Scientist: What surface does this antibody Fv cover on its target, a Streptomyces protein with a maleylpyruvate isomerase N-terminal domain?

Colleague: It spans largely hydrophobic patches on several helices, along with neighbouring loops that carry charged side chains. Every structure and binding outcome here is predicted, and none is measured.

Scientist: The target is: MEPGRRPDFEELYEEVRASAERLCAGLERLTDGQAREPSLLPGWSRGHVLTHLARSADAYRWMFALARTGTAPGPRADAAALARQLNEGAGRGAEALVADLRAGLDGLLRDAAELPTARRAVLVPALAGWR

The starting design is: VH: EVQLQQSGPELVQPGASVKISCKTSGYPIFLLAVHWVKQSHGKSLEWIGGIDAFDDATSYKQSFKDKATLTVDKSSSTAYMELNSLTSEDSAVYYCATDWFRYWGQGTLVTVSA VL: DILLTQSPAILSVSPGERVSFSCRASQSVAVFLHWFQQRINGSPRLLIEYATLLLSGIPSRFSGSGSGTDFTLTINSVESEDIADYYCQQDFSSPTTFGSGTKLEIK

Predicted complex (target, then binder):
């Protein structure tokens, strides 16, 4: 992607799809022991990172539901709820961690691909300012 | 309990710099971006920018790109905003906020003396 | 940048009255419009997300409506603790912007 140029929806979709494929391929042999290892983020294990990514996919799916219907689908998770979800999820075995992330990414990509073109243009500015 | 605790008031000379801290607690700082907002006396709120401690990504309102620098110290769960080349127009209360403005710090008054 | 114009600048009402705050966007923001309360010497407090979603812990006398360019915050029966400035915010287009504000006074 060219520096300084705002990507359009289709470019963002393809970048996410390709990155998700590479990430999941790299996780095929993740062991429970590896999931417990420290990440580059102080105090976070690899399990924390994977859980956070899965919950981030949930947040994007919430936004796609808003774009599809024109109204918020319900309350979004707050910081306390996200912290609980992180702590409950981070200690799971590697197979559960990867399955959760895979399901989230596949759902995110499916929701994005199924969004009507007219709704896509409306959402692009909001996604650029997202969290 | 989610809390954002900001550093205390600053009285500074024109041309100086100031660095405001925002210490987060009650959630891991990596979960949510920290945003900064300016409020001049008697005026509305103005978004300055945000930083995501997860990947250090930053975003700035264009008018603040040469004025503000956002950083995070991950080990202390503290976000920082540095304002440079201060003028009287920079006198304001500055807030940090997280969870897309659901939680706010108490504000830091910056006064730039003439 | 999307300009949010709030009217009136000052609302002066008696306790128990119903009041409405207007926020008008310079272009459509869909439902990406949020409402804040700021009491004197306080930090902003988020009341309503996405035009209509009341946050947990906010009294049910507060409600929001609208989409596109015209939005309304309503307090059904004003209480003395509601004395504050009220701001709308859009996050449909970067940069996120805040409205000009409406001051609520109690007679």
């Amino acid at each position: 992607m060219e520096p300084g140029r705002r990507p359009d929806f289709e470019e963002l979709y393809e970048e996410v799809r390709a990155s998700a494929e590479r990430l999941c391929a790299g996780l095929e042999r993740l062991t429970d022991g590896q999931a417990r290892e420290p990440s580059l983020l102080p105090g976070w294990s690899r399990g924390h990172v994977l859980t956070h990514l899965a919950r981030s996919a949930d947040a994007y799916r919430w936004m796609f539901a808003l774009a599809r219907t024109g109204t918020a689908p319900g309350p979004r998770a707050d910081a306390a709820a996200l912290a609980r979800q992180l702590n409950e999820g981070a200690g799971r075995g590697a197979e559960a961690l990867v399955a959760d992330l895979r399901a989230g990414l596949d759902g995110l990509l499916r929701d994005a691909a199924e969004l009507p073109t007219a709704r896509r243009a409306v959402l692009v500015p909001a996604l650029a300012g997202w969290r | 309990e989610v809390q954002l605790q900001q550093s205390g008031p600053e009285l500074v000379q024109p041309g100086a710099s100031v660095k405001i801290s925002c210490k987060t607690s009650g959630y891991p700082i990596f979960l949510l971006a920290v945003h900064w907002v300016k409020q001049s006396h008697g005026k509305s709120l103005e978004w300055i920018g945000g930083i995501d401690a997860f990947d250090d990504a930053t975003s700035y309102k264009q008018s603040f790109k040469d004025k503000a620098t956002l950083t995070v110290d991950k080990s202390s769960s503290t976000a920082y905003m540095e304002l440079n080349s201060l003028t009287s127009e920079d006198s304001a209360v500055y807030y940090c906020a997280t969870d897309w403005f659901r939680y706010w710090g108490q504000g830091t008054l910056v006064t730039v003396s003439a | 940048d999307i300009l949010l114009t709030q009217s009136p600048a000052i609302l002066s009402v008696s306790p128990g009255e119903r009041v409405s705050f207007s926020c008008r966007a310079s272009q459509s923001v869909a439902v990406f419009l949020h409402w804040f309360q700021q009491r004197i010497n306080g930090s902003p407090r988020l009341l309503i997300e996405y035009a209509t979603l009341l946050l947990s812990g906010i009294p049910s006398r507060f409600s929001g409506s609208g989409s596109g360019t015209d939005f309304t915050l309503t307090i059904n029966s004003v209480e003395s603790e509601d004395i504050a400035d009220y701001y709308c915010q859009q996050d449909f287009s970067s940069p996120t912007t805040f409205g000009s504000g409406t001051k609520l006074e109690i007679k």

Where do they meet?

Colleague: Numbering runs sequentially along each chain. I label binder residues heavy or light, so unlabelled ones are the target's. Heavy F30, heavy L31 and heavy F54 gather around W44, heavy CDR3 meets the R76 loop, and the light chain covers L66 and V122.

Scientist: Starting from that working design, does heavy F30G/light F92Y bind better?

Colleague: No, it is predicted to bind worse. Light Y92, in CDR3, adds hydrogen bonds to the backbone at V122 and A126. But heavy F30, in CDR1, rests on L41, P42 and W44, and glycine has no side chain to fill that space. The lost packing probably outweighs the new bonds.

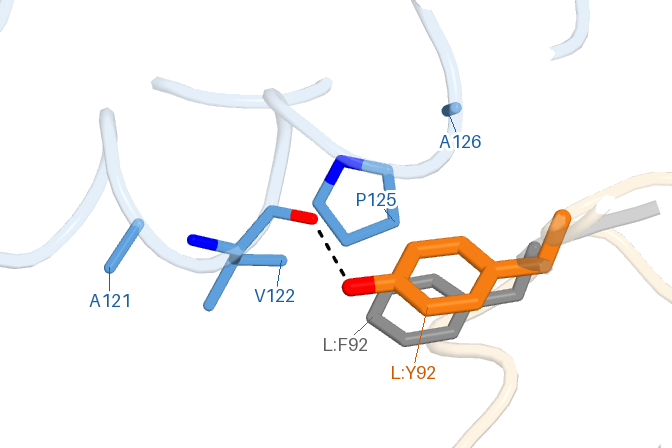
Light F92Y near V122, P125 and A126, with the old side chain gray, the new one orange and target residues blue. The close-ups each come from a single predicted structure, whose polar contacts are dashed; the text goes by what most predictions agree on, which may be fewer bonds.

Scientist: True or false: heavy F30L/L31D changes binding very little.

Colleague: False; predicted binding deteriorates. Heavy L30 keeps L41 and W44 but loses P42. Heavy D31 hydrogen-bonds to H52 while giving up leucine's contacts with W44, L82 and A83. A charge may be a poor fit in such oily surroundings.

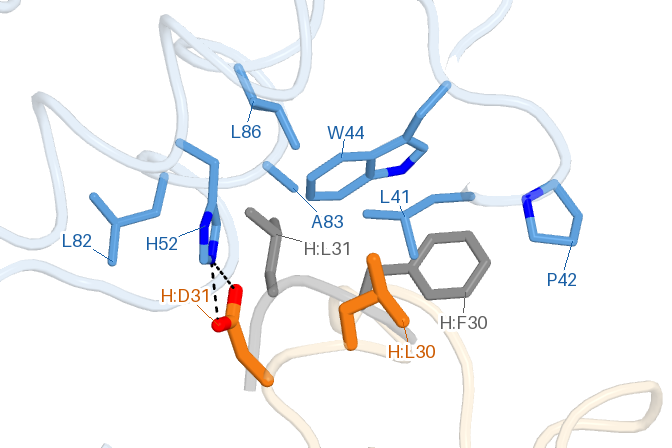
Heavy F30L/L31D beside L41, W44, H52 and L82.

Scientist: Is heavy F54L/light L53K a stronger or weaker binder than the working design?

Colleague: Neither; the predictions are about equal, so we keep the starting design. Heavy CDR2 loses the ring lying against L41, W44, V49, H52 and L53, and the pose shifts. Light K53, in CDR2, turns a glancing contact into packing on A72, G74 and P75, plus a hydrogen bond to the A72 backbone. Heavy D52 also pairs with R131. These gains may offset the loss.

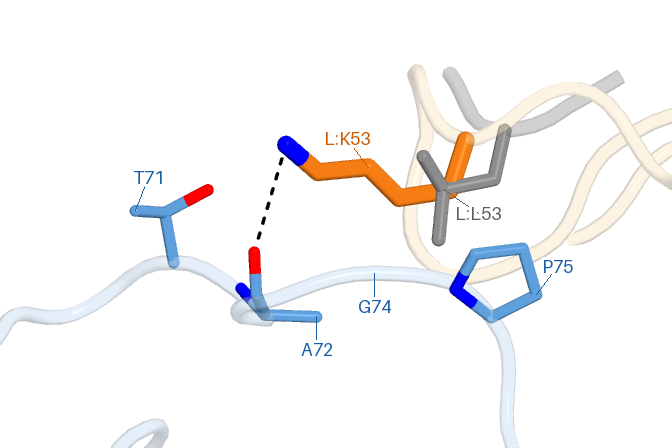
Light L53K beside A72, G74 and P75.

Scientist: Does heavy D99E/light E49I outperform the working design?

Colleague: No, it is predicted to do far worse. Heavy D99 in CDR3 and light E49 in the framework both form salt bridges with R76. Lengthening one acid and removing the other may unsettle that arrangement, but the variant cannot be placed reliably enough to tell.

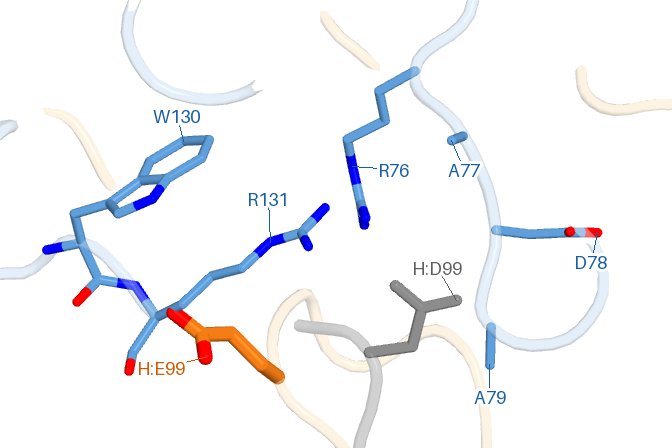
Heavy D99E laid onto the earlier design's pose, near R76, D78 and A79.

Scientist: Does heavy L32V/light F32L improve binding?

Colleague: No, predicted binding stays about the same, and neither change is kept. Both shrink a CDR1 side chain. Heavy V32 loses L82 and only grazes A79, while light L32 trades M63 and L66 for A126. The contacts don't explain why this costs so little.

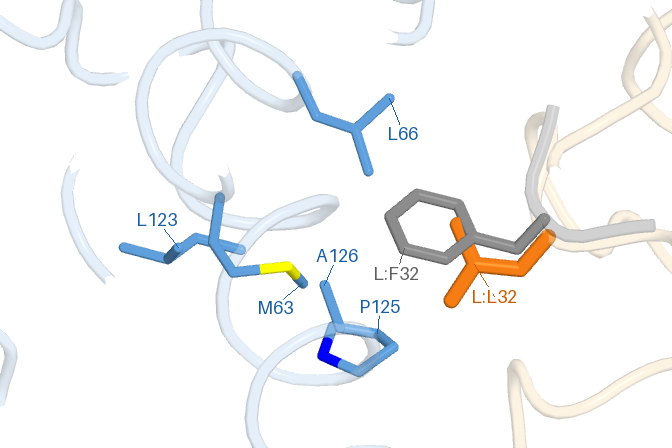
Light F32L near M63, L66 and A126.

Scientist: True or false: heavy R102E makes little difference.

Colleague: False; modelled binding weakens. Heavy R102, in CDR3, lies against R76 and D78, despite sharing R76's positive charge. Glutamate hardly reaches either, and the pose shifts, pulling heavy L31 off L82 and A83. Reversing the charge may just exchange repulsion from R76 for repulsion from D78.

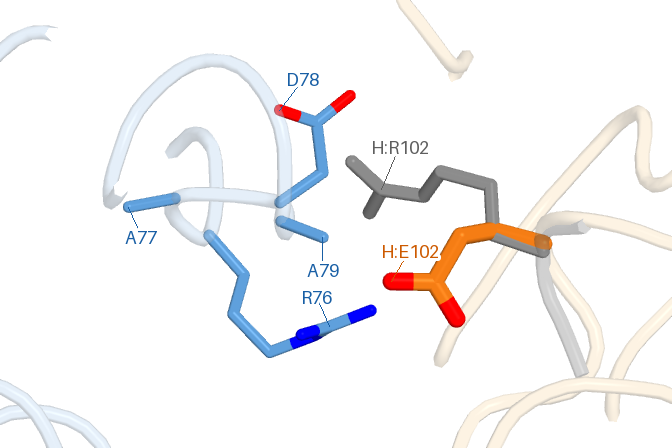
Heavy R102E beside R76, D78 and A79.

Scientist: Which describes heavy Y27Q/Y103G, stronger or weaker?

Colleague: Far weaker, in the prediction. Heavy Y27 in CDR1 rests on A79, and heavy Y103 in CDR3 brushes D78 and A79. Without them, no dependable pose emerges. These rings might support the binder's own loops, since their target contacts are modest.

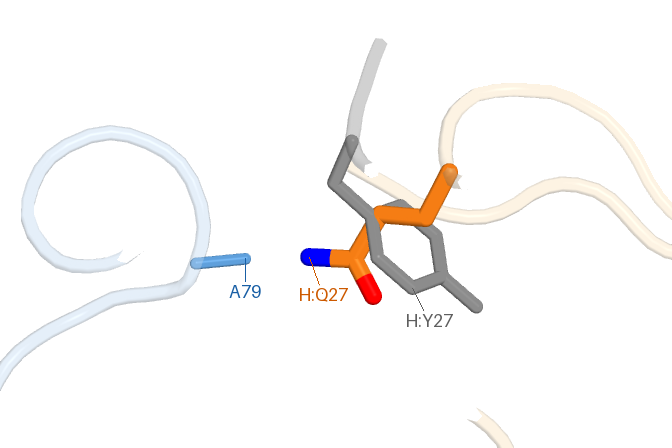
Heavy Y27Q near A79.

Scientist: Does heavy P28N/R102H beat the working design?

Colleague: Yes, it is predicted to bind better and becomes the working design. Heavy N28, in CDR1, keeps proline's contact with W44 and adds a hydrogen bond to it. Heavy H102 still lies against R76 and D78, and being mostly neutral, it plausibly suits both charges. Heavy V2 now reaches A79 and A80, though heavy D99 loses its salt bridge to R76. Neither change can take the credit alone.

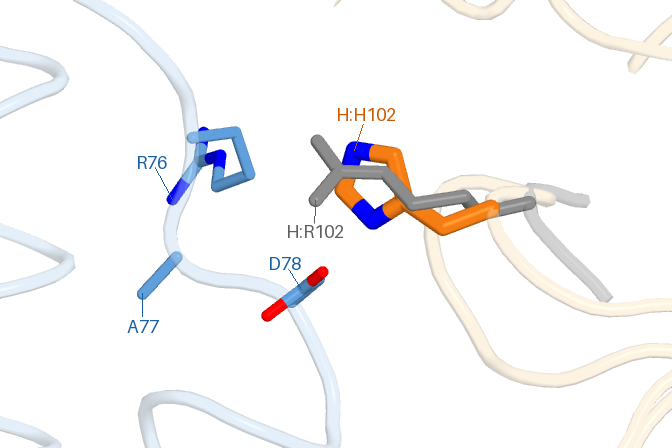
Heavy R102H beside R76, A77 and D78.

Scientist: From there, does light Y50N help binding?

Colleague: No, computed binding drops. This CDR2 tyrosine covers W62, L66 and A72 and now hydrogen-bonds to R76. Asparagine keeps only A72. Light H34 and light E49 gain polar contacts with R76, but these apparently cannot replace the ring.

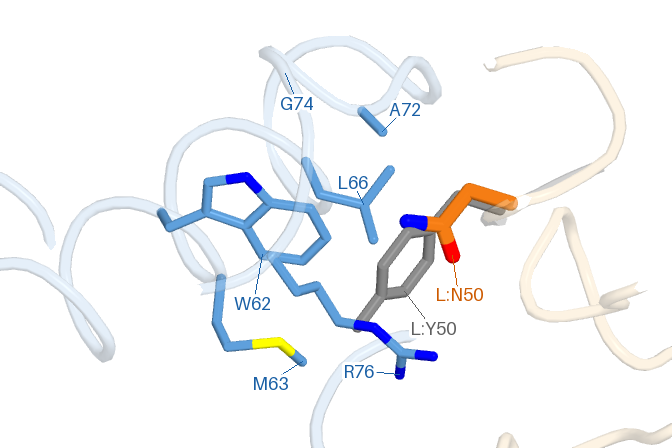
Light Y50N among W62, L66, A72 and R76.

Scientist: True or false: heavy W100K/light F32W leaves binding much as it is.

Colleague: False; predicted binding falls sharply. Heavy W100, in CDR3, lies against R76 and W130. Lysine loses W130 and sets a positive charge beside R76, while heavy H102 loses its contacts. Light W32 adds V122 and L123 to M63 and L66. I suspect the repulsion, though the larger ring could contribute.

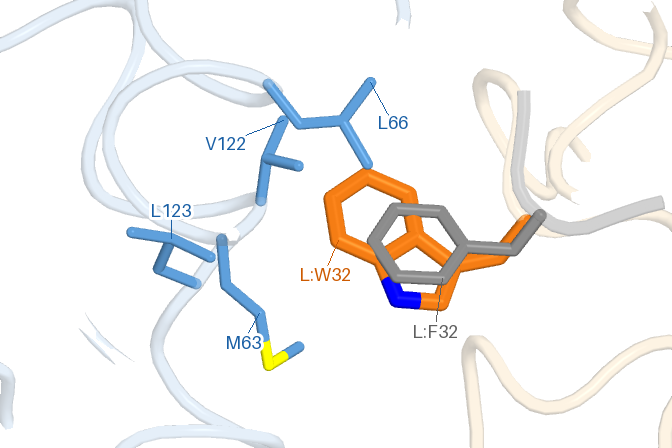
Light F32W against M63, L66, V122 and L123.

Scientist: Is heavy F54N/light Y50W stronger or weaker?

Colleague: It is predicted to be much weaker, with no trustworthy pose. Asparagine puts a small polar group where heavy F54 meets the hydrophobic patch around W44. Tryptophan adds bulk beside W62 and removes the hydroxyl available to R76. Either could be responsible.

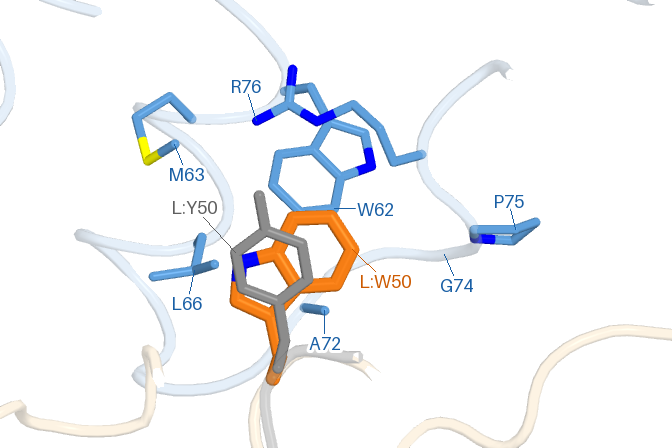
Light Y50W laid onto the earlier design's pose, near W62, L66 and R76.

Scientist: Does heavy Y27D/L32A outperform the working design?

Colleague: No, it falls far short in the prediction. Both original residues touch A79, and heavy L32 also reaches L82. An acid and a methyl group would probably cover that helix poorly, but the variant's position is too uncertain to read contacts from.

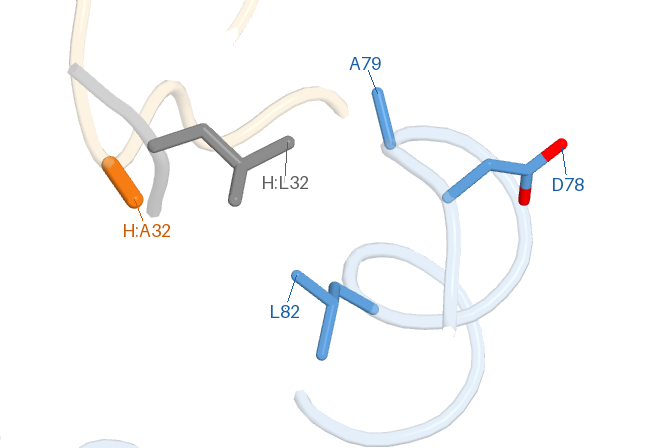
Heavy L32A laid onto the earlier design's pose, near D78, A79 and L82.

Scientist: Does light V31I/F92R bind better?

Colleague: No, it is expected to bind far worse. Light I31, in CDR1, keeps L66 and adds T71. Light R92 finds no lasting partner, whereas phenylalanine rests on V122 and P125. Putting a charge at that nonpolar spot seems the likelier cause.

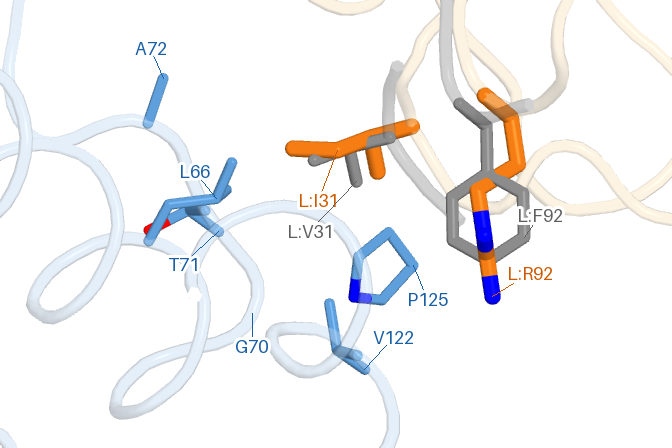
Light V31I/F92R near L66, T71, V122 and P125.

Scientist: True or false: heavy F54Y/light V31S barely alters binding.

Colleague: False; predicted binding declines. Heavy Y54 keeps L41, W44 and H52 but loses V49 and L53, perhaps because its hydroxyl fits poorly there. Light S31 swaps contact with L66 for a hydrogen bond to the G70 backbone. Both give up hydrophobic packing.

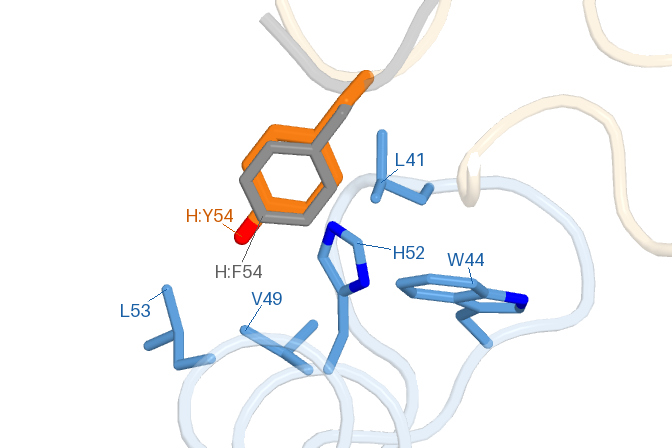
Heavy F54Y among L41, W44, V49, H52 and L53.

Scientist: Is heavy Y27F/W100Y the stronger binder or the weaker?

Colleague: Neither; it is modelled as roughly equivalent, so the working design stands. Heavy F27 still rests on A79, suggesting the hydroxyl is dispensable. Heavy Y100 keeps R76, loses W130 and hydrogen-bonds to R131. Keeping rings at both positions seems to be enough.

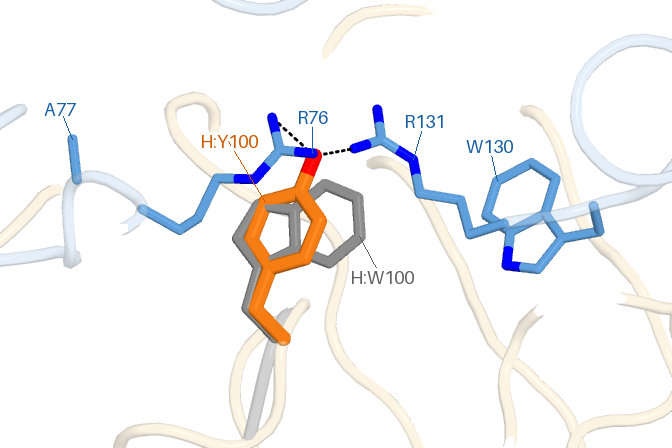
Heavy W100Y near R76, W130 and R131.

Scientist: Does heavy D55E outperform the working design?

Colleague: Yes, it is predicted to bind better, and it is carried forward. Neither acid at this CDR2 position makes a persistent target contact. Elsewhere, light F32 gains V122 and heavy N28 loses its hydrogen bond to W44. These contacts don't explain the improvement.

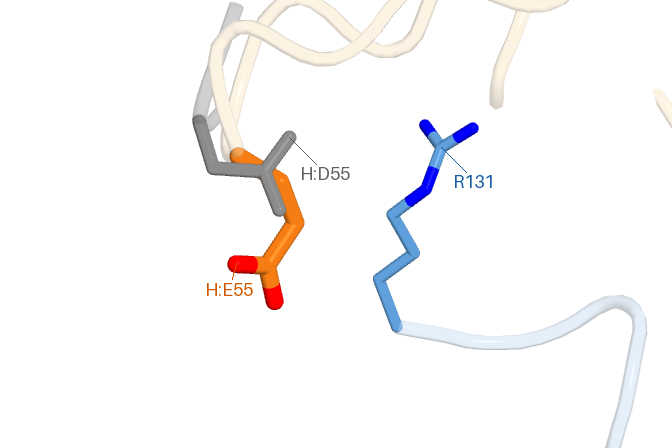
Heavy D55E shown with R131.

Scientist: Which design is best overall?

Colleague: The one with heavy P28N/D55E/R102H, which has a confidently modelled interface and is predicted to bind far better than the start. Its sequence is: VH: EVQLQQSGPELVQPGASVKISCKTSGYNIFLLAVHWVKQSHGKSLEWIGGIDAFEDATSYKQSFKDKATLTVDKSSSTAYMELNSLTSEDSAVYYCATDWFHYWGQGTLVTVSA VL: DILLTQSPAILSVSPGERVSFSCRASQSVAVFLHWFQQRINGSPRLLIEYATLLLSGIPSRFSGSGSGTDFTLTINSVESEDIADYYCQQDFSSPTTFGSGTKLEIK

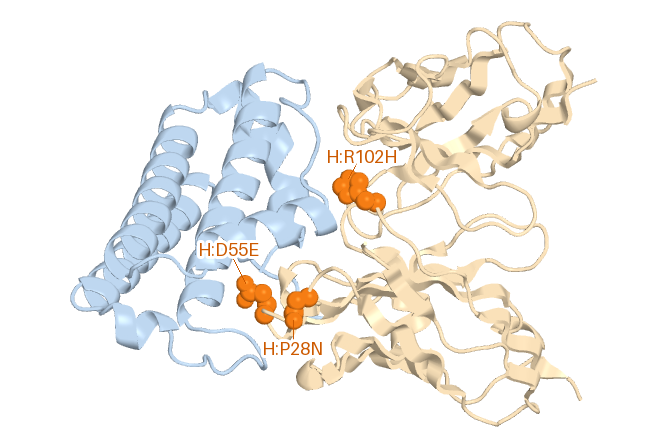
The final complex, with the target pale blue, the binder pale orange and side chains that differ from the start as orange spheres.

Scientist: So what does this target want from a binder?

Colleague: The predictions favor hydrophobic coverage around W44, with phenylalanine at heavy 30 and heavy 54 and leucine at heavy 31, although heavy F54L is tolerated alongside light L53K. They favor a ring at heavy 27 and leucine or valine at heavy 32 by A79, and nonpolar residues at light 31, light 32 and light 92 over L66 and V122. Around R76, they favor tyrosine at light 50, an aromatic at heavy 100, and histidine at heavy 102, paired with heavy N28. Glutamate is preferred at heavy 55, for unclear reasons.

Most changes come in pairs, so single-position lessons are tentative. Still, the predictions argue against trading hydrophobic packing for hydrogen bonds, putting charges on the oily patches, altering heavy D99 and light E49 together, or placing lysine at heavy 100 or glutamate at heavy 102.